# Side-chain replacements in a nanobody designed against a universal stress protein

The nanobody covers a patch of a universal stress protein from Nitrospirota that centres on the target's C-terminal β-strand and extends onto neighbouring helices and loops. The middle of this surface is largely hydrophobic, with lysines and arginines around its rim. All structures and outcomes here are computed predictions, and none comes from an assay.

Target sequence: MRRDYRRVMVVINGSMDVLKHGAKMAKEDNCRVTALKVLPEYEGDLSLVGVSNIEEALNSGREKVEQEIRDFAKHENVSIRTRIEYGDITEKIIEAVEDEETDLVIMGVKKQSIIDKILGDRTLDKVFSLVPCPLMVVRV

Starting nanobody: QVQLVESGGGLVQAGGSLRLSCAASGSFRIIYDMGWYRQAPGKQRELVAAIDPFDDTTYADSVKGRFTLSRDNAKNTVYLQMNSLKPEDTAVYYCNVNLFGDYWGQGTQVTVSS

In silico complex, binder last:
Amino acid sequence: MRRDYRRVMVVINGSMDVLKHGAKMAKEDNCRVTALKVLPEYEGDLSLVGVSNIEEALNSGREKVEQEIRDFAKHENVSIRTRIEYGDITEKIIEAVEDEETDLVIMGVKKQSIIDKILGDRTLDKVFSLVPCPLMVVRV
Amino acid sequence: QVQLVESGGGLVQAGGSLRLSCAASGSFRIIYDMGWYRQAPGKQRELVAAIDPFDDTTYADSVKGRFTLSRDNAKNTVYLQMNSLKPEDTAVYYCNVNLFGDYWGQGTQVTVSS
Repeated sequence: MRRDYRRVMVVINGSMDVLKHGAKMAKEDNCRVTALKVLPEYEGDLSLVGVSNIEEALNSGREKVEQEIRDFAKHENVSIRTRIEYGDITEKIIEAVEDEETDLVIMGVKKQSIIDKILGDRTLDKVFSLVPCPLMVVRV
Repeated sequence: QVQLVESGGGLVQAGGSLRLSCAASGSFRIIYDMGWYRQAPGKQRELVAAIDPFDDTTYADSVKGRFTLSRDNAKNTVYLQMNSLKPEDTAVYYCNVNLFGDYWGQGTQVTVSS
């Protein structure tokens, strides 16, 4: 890696394999790594009722992601911060980058499938055009 | 959208050297996989060399030790230094970027005469 990145954000969309790249940087470059997962926001904001299993599903999904990240970090013997957001993935990536003063964003794309990219080509284009730091696109 | 401009091909005698360049249009702030493939007449396109976002390189066995791939992220350009060229290296060489799908250059002819 040719730059001294200090605050790296790894965007998780689907597979946890993208975290391997953040872990590598945490070990080799001694940088702070934050794993960002953006979950759908349901207007179940009101979902209290009749939709109590929606609220349970949201909490279960968040807890599952948090646990997966913790397990991965423990397995790799690295420190990874967890940030979970709800809403539009592009907007939340931009917001998180600004909040954390991120100086590198890592996003994954699958080797054989465009559909399994982080929400497709438009998401990558938007993130690149709107965040002030480099964007690393890795194959997972 | 990415456009690839290849250069550096040509005719060279066996044992000679060439340096291929591939400049990717678009953002210099995106770091992605880049590489070179080649295709000889009647053969399938094969990987020659690739460099990942962490600057880790992979080479085909047939070129290992003779070819060196490097990247200049500031110029969004990869270079393939080809040394000790052999007639079997004769092919059209294609630059590849995998970002929003596979992007390919137009190809540059490398011809190695005996």

Numbering is sequential along each chain and follows no antibody scheme. In the starting model, the binder's CDR1 loop pairs with the target strand through backbone hydrogen bonds to L135 and V137. In CDR2, binder F54 lies against target H21, M25, M136 and V138, while CDR3 reaches target D121, L124, V137 and R139. Each round modifies the incumbent, the best design so far, and is judged against it.

## 1. I31L

Binder I31, in CDR1, forms backbone hydrogen bonds with target L135 and V137 and rests its side chain on M136. Leucine here is predicted to diminish binding, so the starting design remains the incumbent. The variant cannot be placed reliably on the target. The β-branched shape of isoleucine may support strand pairing better than its isomer does.

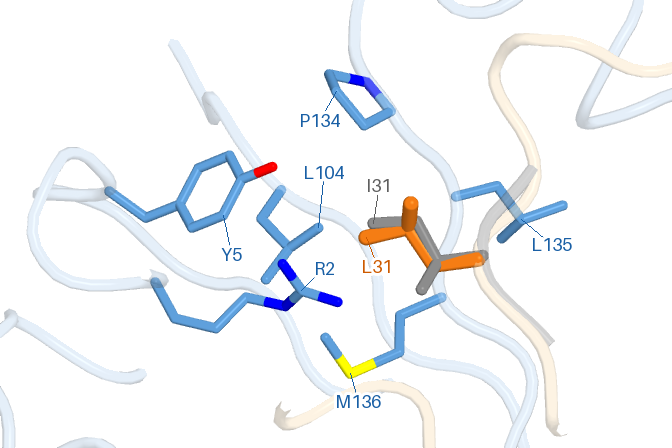
I31L near target Y5, P134, L135 and M136, with the old side chain gray, the new one orange and target residues blue. Only one of the repeated predictions is pictured each time, with dashes for its possible hydrogen bonds; the text goes by what most predictions agree on, which may be fewer bonds.

## 2. N98F

In CDR3, binder N98 touches and hydrogen-bonds to target R139. Replacing it with phenylalanine is predicted to boost binding, and N98F is carried forward. The ring gives up the hydrogen bond but lies against target K111 as well as R139, while binder I31 picks up target M1. An aromatic face probably suits the long hydrocarbon stems and cationic tips of these basic residues.

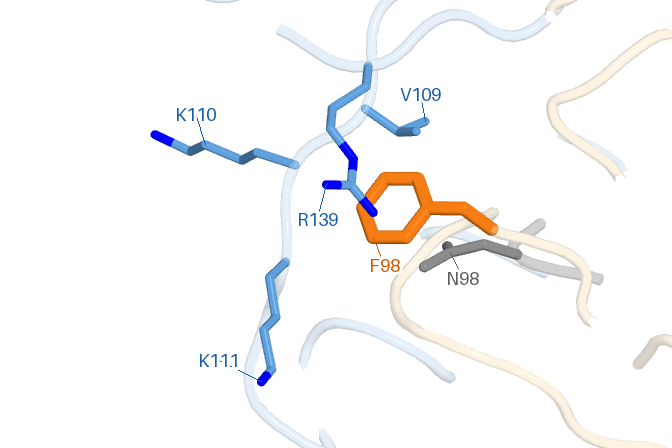
N98F with target V109, K110, K111 and R139.

## 3. D56L

Leucine replaces binder D56, a CDR2 residue that forms a salt bridge with target K24. Predicted binding is essentially unchanged, and the incumbent keeps its aspartate. L56 finds no lasting partner. Elsewhere, binder F98 reaches target K110, binder F100 gains a backbone hydrogen bond to target Q112, and binder I31 leaves target M1. Either the salt bridge is worth little or these shifts offset its loss.

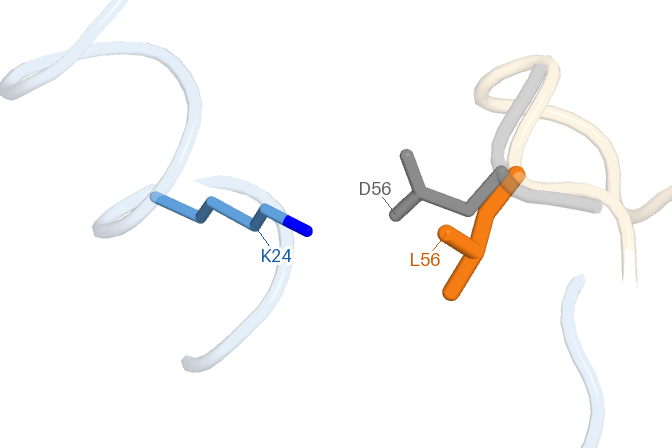
D56L beside target K24.

## 4. I31W

Tryptophan takes the place of binder I31, which pairs with the target strand and now touches target M1 and M136. The replacement is predicted to diminish binding and is dropped. No dependable model of the complex emerges. Like leucine, tryptophan lacks β-branching, and its bulk may also hold the paired backbones apart.

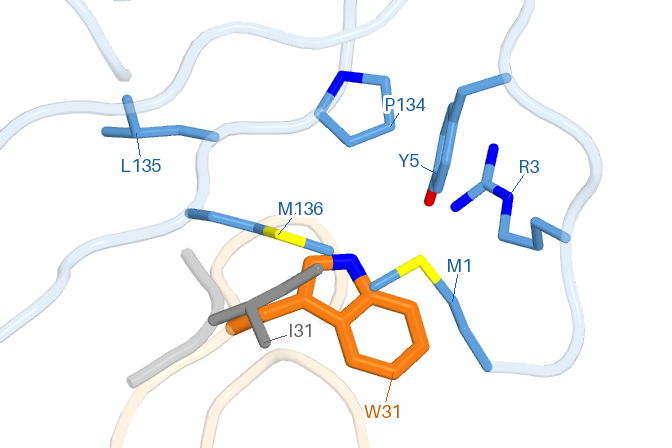
I31W among target M1, R3, Y5 and M136.

## 5. F98L+Y103W

Both replacements fall in CDR3, where binder F98 contacts target K111 and R139, and binder Y103 touches target K117 and hydrogen-bonds to target D121. Together they are predicted to diminish binding, and neither is kept. The variant's position on the target is uncertain. Losing the ring at 98 or the hydroxyl at 103 could be responsible, but the effects cannot be separated.

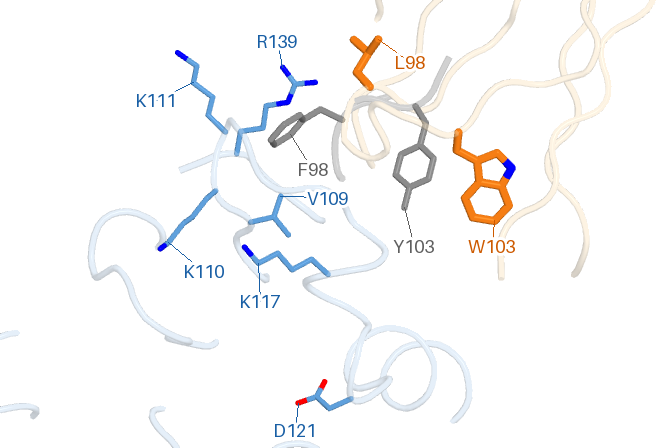
F98L+Y103W with target K111, K117, D121 and R139.

## 6. F100G+G101L

Binder F100 lies against target V109, K117, G120 and L124, whereas its CDR3 neighbour G101 has no consistent contact. Glycine at 100 with leucine at 101 is predicted to boost binding, giving a new incumbent. G100 forms a backbone hydrogen bond with target Q112, and L101 covers target Q112, S113 and K117. Binder I30 also gains target V137, while binder I31 loses target M1. Removing the ring may let the backbones meet as leucine supplies new packing, though the gain belongs to the pair.

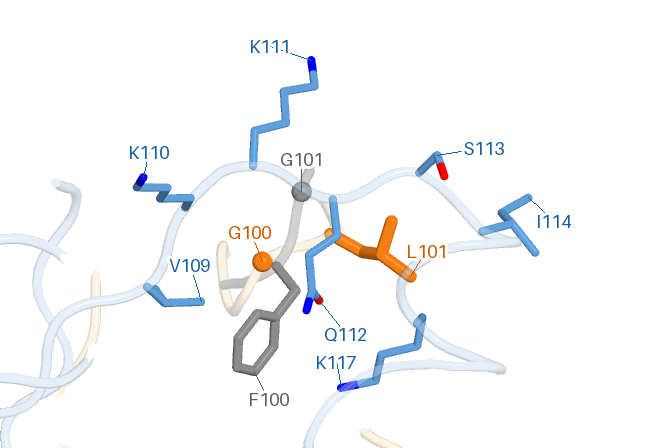
F100G+G101L along target V109 to I114 and K117.

## 7. I30L

Binder I30, in CDR1, touches target F128 and V137. A boost in binding is predicted for leucine, which joins the incumbent. L30 keeps target F128 and trades V137 for L135, and binder R29 now also leans on F128. Because the isomers are similarly hydrophobic, a better match of shape is the likely reason.

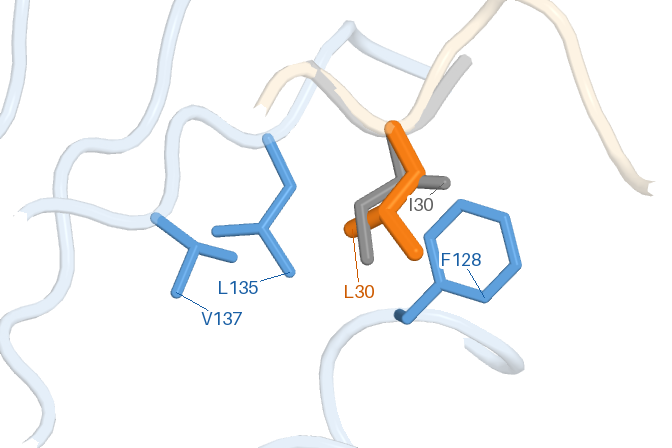
I30L with target F128, L135 and V137.

## 8. I31Q+Y32L

This round alters adjacent CDR1 residues: I31, which pairs with the target strand and touches target R3 and M136, and Y32, which only grazes target V137. The combination is predicted to diminish binding sharply and is discarded.

Q31 retains those contacts and adds hydrogen bonds to target R3 and Y5, and L32 settles on target V137. Binder P53 gains target V138, while binder R29 loses its packing against target F128. These contacts do not explain so large a decline, although partly burying a polar amide may be costly.

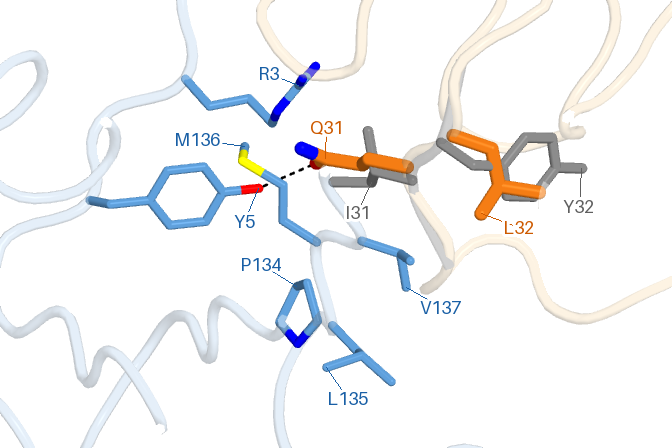
I31Q+Y32L near target R3, Y5, M136 and V137.

## 9. I31F+F98E

Phenylalanine replaces binder I31, which sits against target R3 and M136, and glutamate replaces binder F98, which contacts target V109, K111 and R139. Predicted binding is greatly diminished, so the incumbent stands. The modelling settles on no trustworthy arrangement. A poor fit at 31 would agree with earlier rounds, but the lost ring at 98 could equally account for the result.

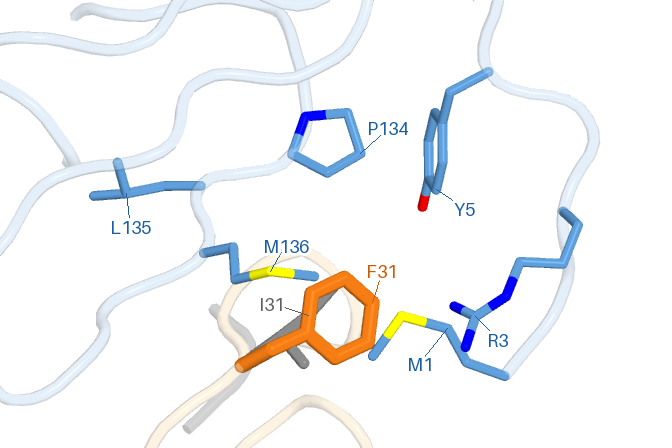
I31F among target M1, R3, Y5 and M136.

## 10. G100Y

Binder G100 meets the target through a backbone hydrogen bond to Q112. Tyrosine at this position is predicted to diminish binding steeply and is not adopted. Y100 keeps the bond and adds packing against target V109, Q112, K117 and L124, while binder I31 loses target R3. The added contacts do not account for the outcome; the loop may depend on glycine's small size or conformational freedom.

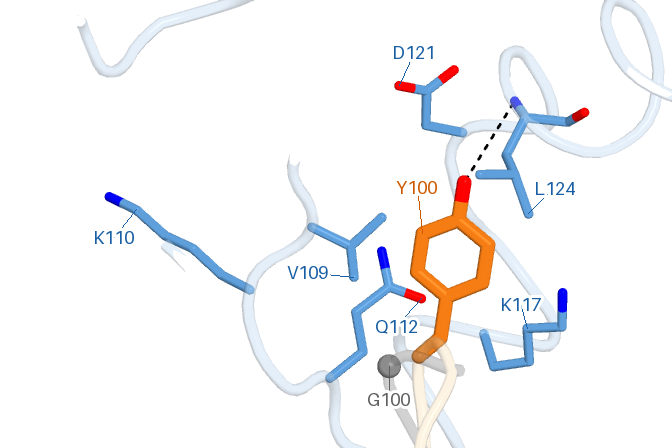
G100Y with target V109, Q112, K117 and L124.

## 11. S27G+G100P

Binder S27, in CDR1, touches target F128, and binder G100 hydrogen-bonds to the backbone of target Q112. Changing them to glycine and proline is predicted to diminish binding by a wide margin, leaving the incumbent in place. G27 has no stable contact, P100 touches target L124 without the Q112 bond, and binder F54 loses target K24. Proline's rigid ring and missing amide hydrogen are plausible causes, though S27G may contribute.

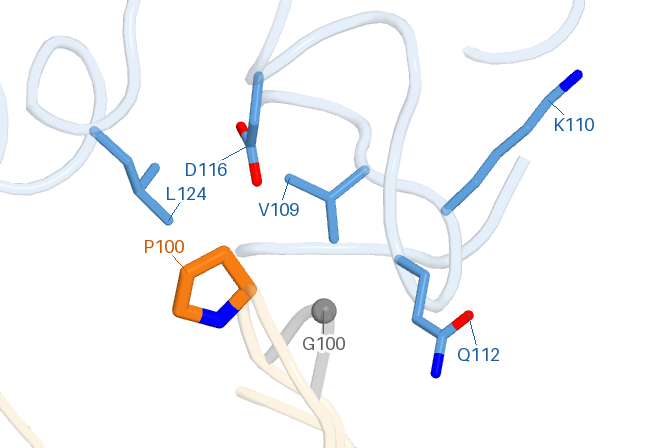
G100P near target V109, Q112 and L124.

## 12. L30I+F98D

Binder L30, which lies on target F128 and L135, reverts to isoleucine, while binder F98, against target V109, K111 and R139, becomes aspartate. The pair is predicted to diminish binding severely and is set aside. I30 holds only F128, and binder R29 no longer rests on that ring. D98 forms a salt bridge with R139 but misses V109 and K111. Lost packing at both sites probably outweighs the new charge pair.

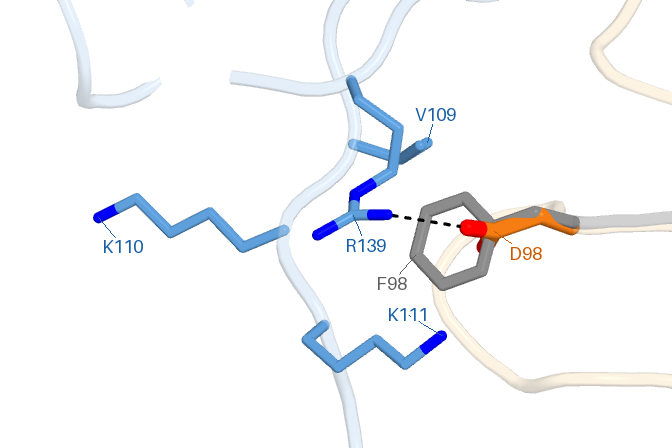
F98D with target V109, K110, K111 and R139.

## 13. Y32R

In CDR1, binder Y32 makes only glancing contact with target V137. With arginine there, binding is predicted to diminish, and tyrosine stays. R32 is just as marginal a contact. Binder F54 gains target M1, but binder R29 and I31 lose their packing on target F128 and R3, respectively. Tyrosine may help shape the loop, which would also fit round 8.

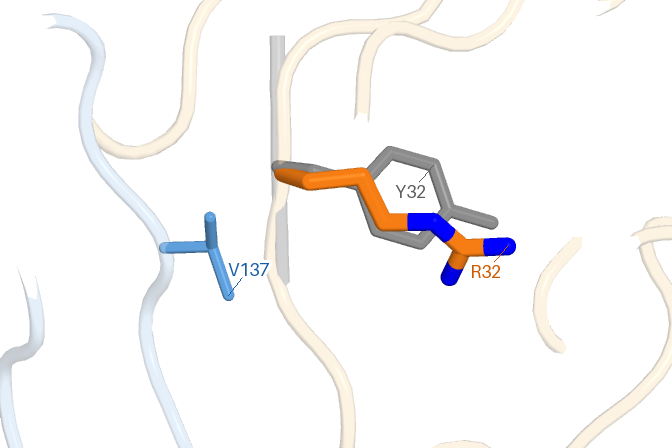
Y32R beside target V137.

## 14. L101R

Binder L101 spreads across target Q112, S113, I114 and K117. Arginine in its place is predicted to diminish binding, so leucine is retained. R101 makes no persistent contact with the target. It probably forfeits hydrophobic packing while bringing a positive charge close to target K117.

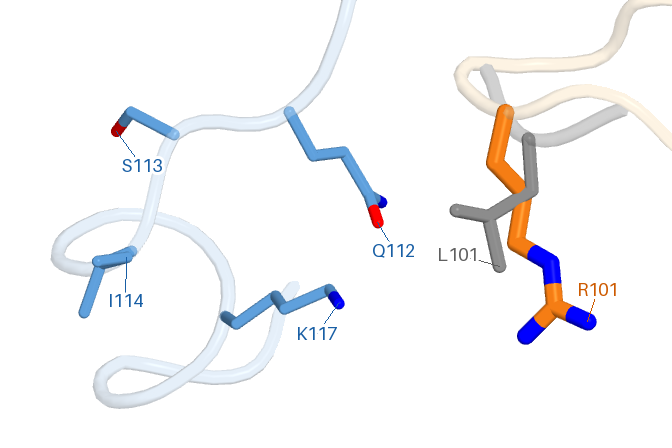
L101R with target Q112, S113, I114 and K117.

## 15. R29L

Binder R29, in CDR1, hydrogen-bonds to the backbone of target F128, V131 and C133, lies against F128 and P132, and pairs its own backbone with target L135. Leucine here is predicted to diminish binding greatly and is not carried forward. No reliable placement is found for the variant. Arginine likely anchors the loop by donating hydrogen bonds to exposed carbonyls, which a leucine side chain cannot do.

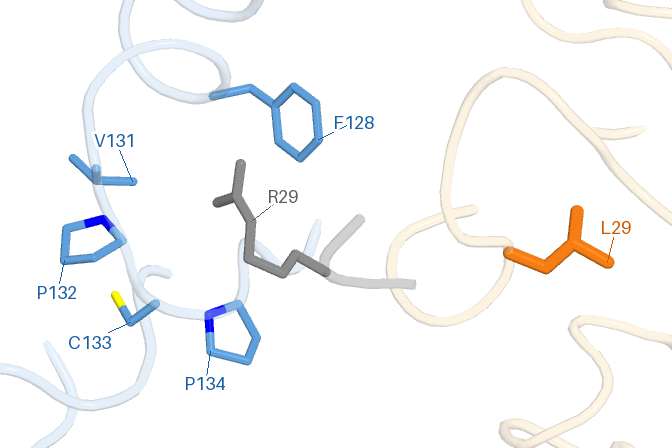
R29L, with the variant laid onto the earlier design's pose, near target F128, V131, P132 and C133.

## 16. F28N

Binder F28, also in CDR1, only brushes target R3. Asparagine is predicted to boost binding, and this variant becomes the incumbent. N28 has equally little contact with R3, and binder I31 loses its own contact with that residue. The interface offers no clear explanation, though a small polar residue may better suit the loop's exposure or conformation.

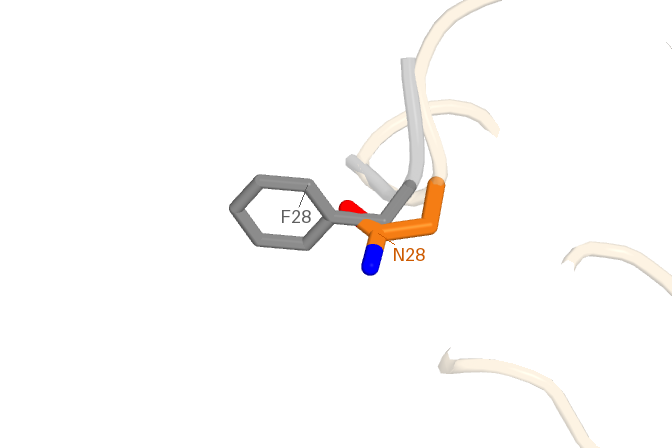
F28N, with no target residue close enough to be drawn.

## 17. F98E

Glutamate, this time alone, replaces binder F98 where it meets target V109, K111 and R139. The replacement is predicted to diminish binding sharply, and phenylalanine remains. E98 touches R139 and forms a salt bridge with it, but loses the other partners. Binder G100 also loses its bond to target Q112, and binder L101 leaves target Q112 and K117. The ring therefore seems to hold the adjoining stretch of CDR3 in place.

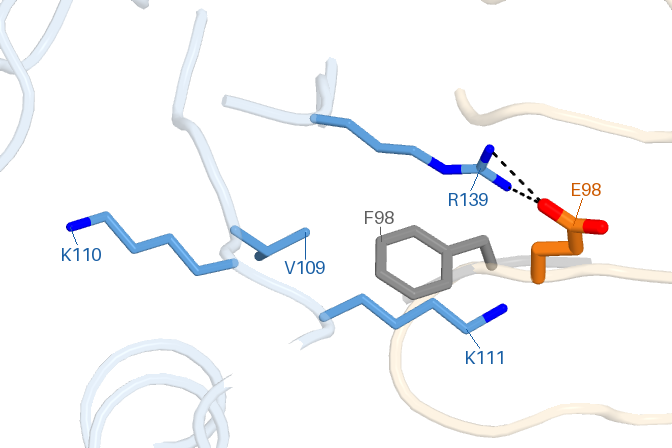
F98E with target V109, K110, K111 and R139.

## 18. G100E

Binder G100, bonded to the backbone of target Q112, becomes glutamate. Binding is predicted to diminish greatly, and the incumbent is unchanged. E100 touches target K111 but lacks the Q112 bond. Binder F98 loses K111, and binder L101 loses target Q112 and K117. As with tyrosine and proline, a side chain here appears to conflict with the loop's preferred shape, even when its charge complements the target.

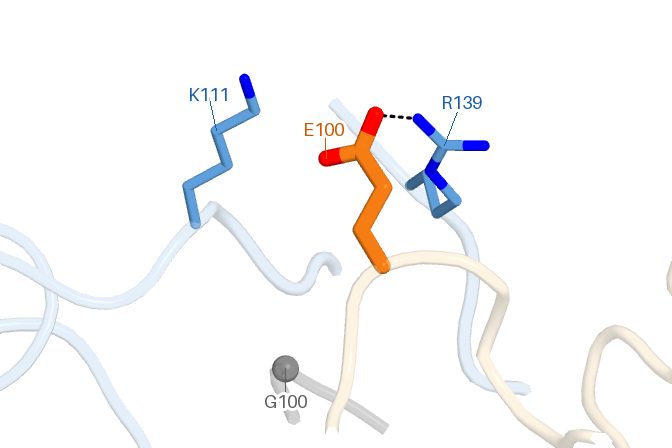
G100E, with the old binder laid onto the new pose, near target K111 and R139.

## The final design

The best design is the incumbent from round 16, which carries F28N+I30L+N98F+F100G+G101L. Together these replacements are predicted to boost binding greatly over the starting nanobody, and the interface is modelled with confidence.

Final nanobody: QVQLVESGGGLVQAGGSLRLSCAASGSNRLIYDMGWYRQAPGKQRELVAAIDPFDDTTYADSVKGRFTLSRDNAKNTVYLQMNSLKPEDTAVYYCNVFLGLDYWGQGTQVTVSS

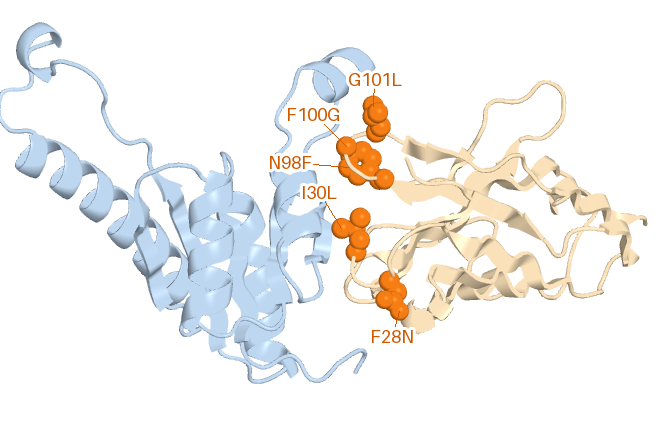
The whole final complex, with the target pale blue, the binder pale orange and side chains that differ from the start as orange spheres.

## What this target wants from a binder

The predictions favor a CDR1 that pairs its backbone with target L135 and V137. Within that loop they favor arginine at binder position 29 to engage the target backbone, leucine at 30 against target F128 and L135, and isoleucine at 31 over target M136. Asparagine at 28 and tyrosine at 32 are preferred despite making little contact.

In CDR3, the favored pattern is an aromatic ring at 98 against target V109, K111 and R139, glycine at 100 for the backbone bond to target Q112, and a hydrophobic leucine at 101 beside target I114 and K117.

Binder F54 covers a broad patch around target M25, I106, M136 and V138, and binder D33, D56 and D102 form salt bridges with target R139, K24 and K111, respectively. Of these binder residues only D56 is varied, with little predicted effect.

The predictions argue against removing binder R29, replacing I31 even with leucine, adding a side chain at 100 or placing arginine at 32 or 101. They also disfavor acids at 98 and 100: although the nearby target surface is basic, close packing and backbone hydrogen bonds appear to count for more there than an extra opposite charge.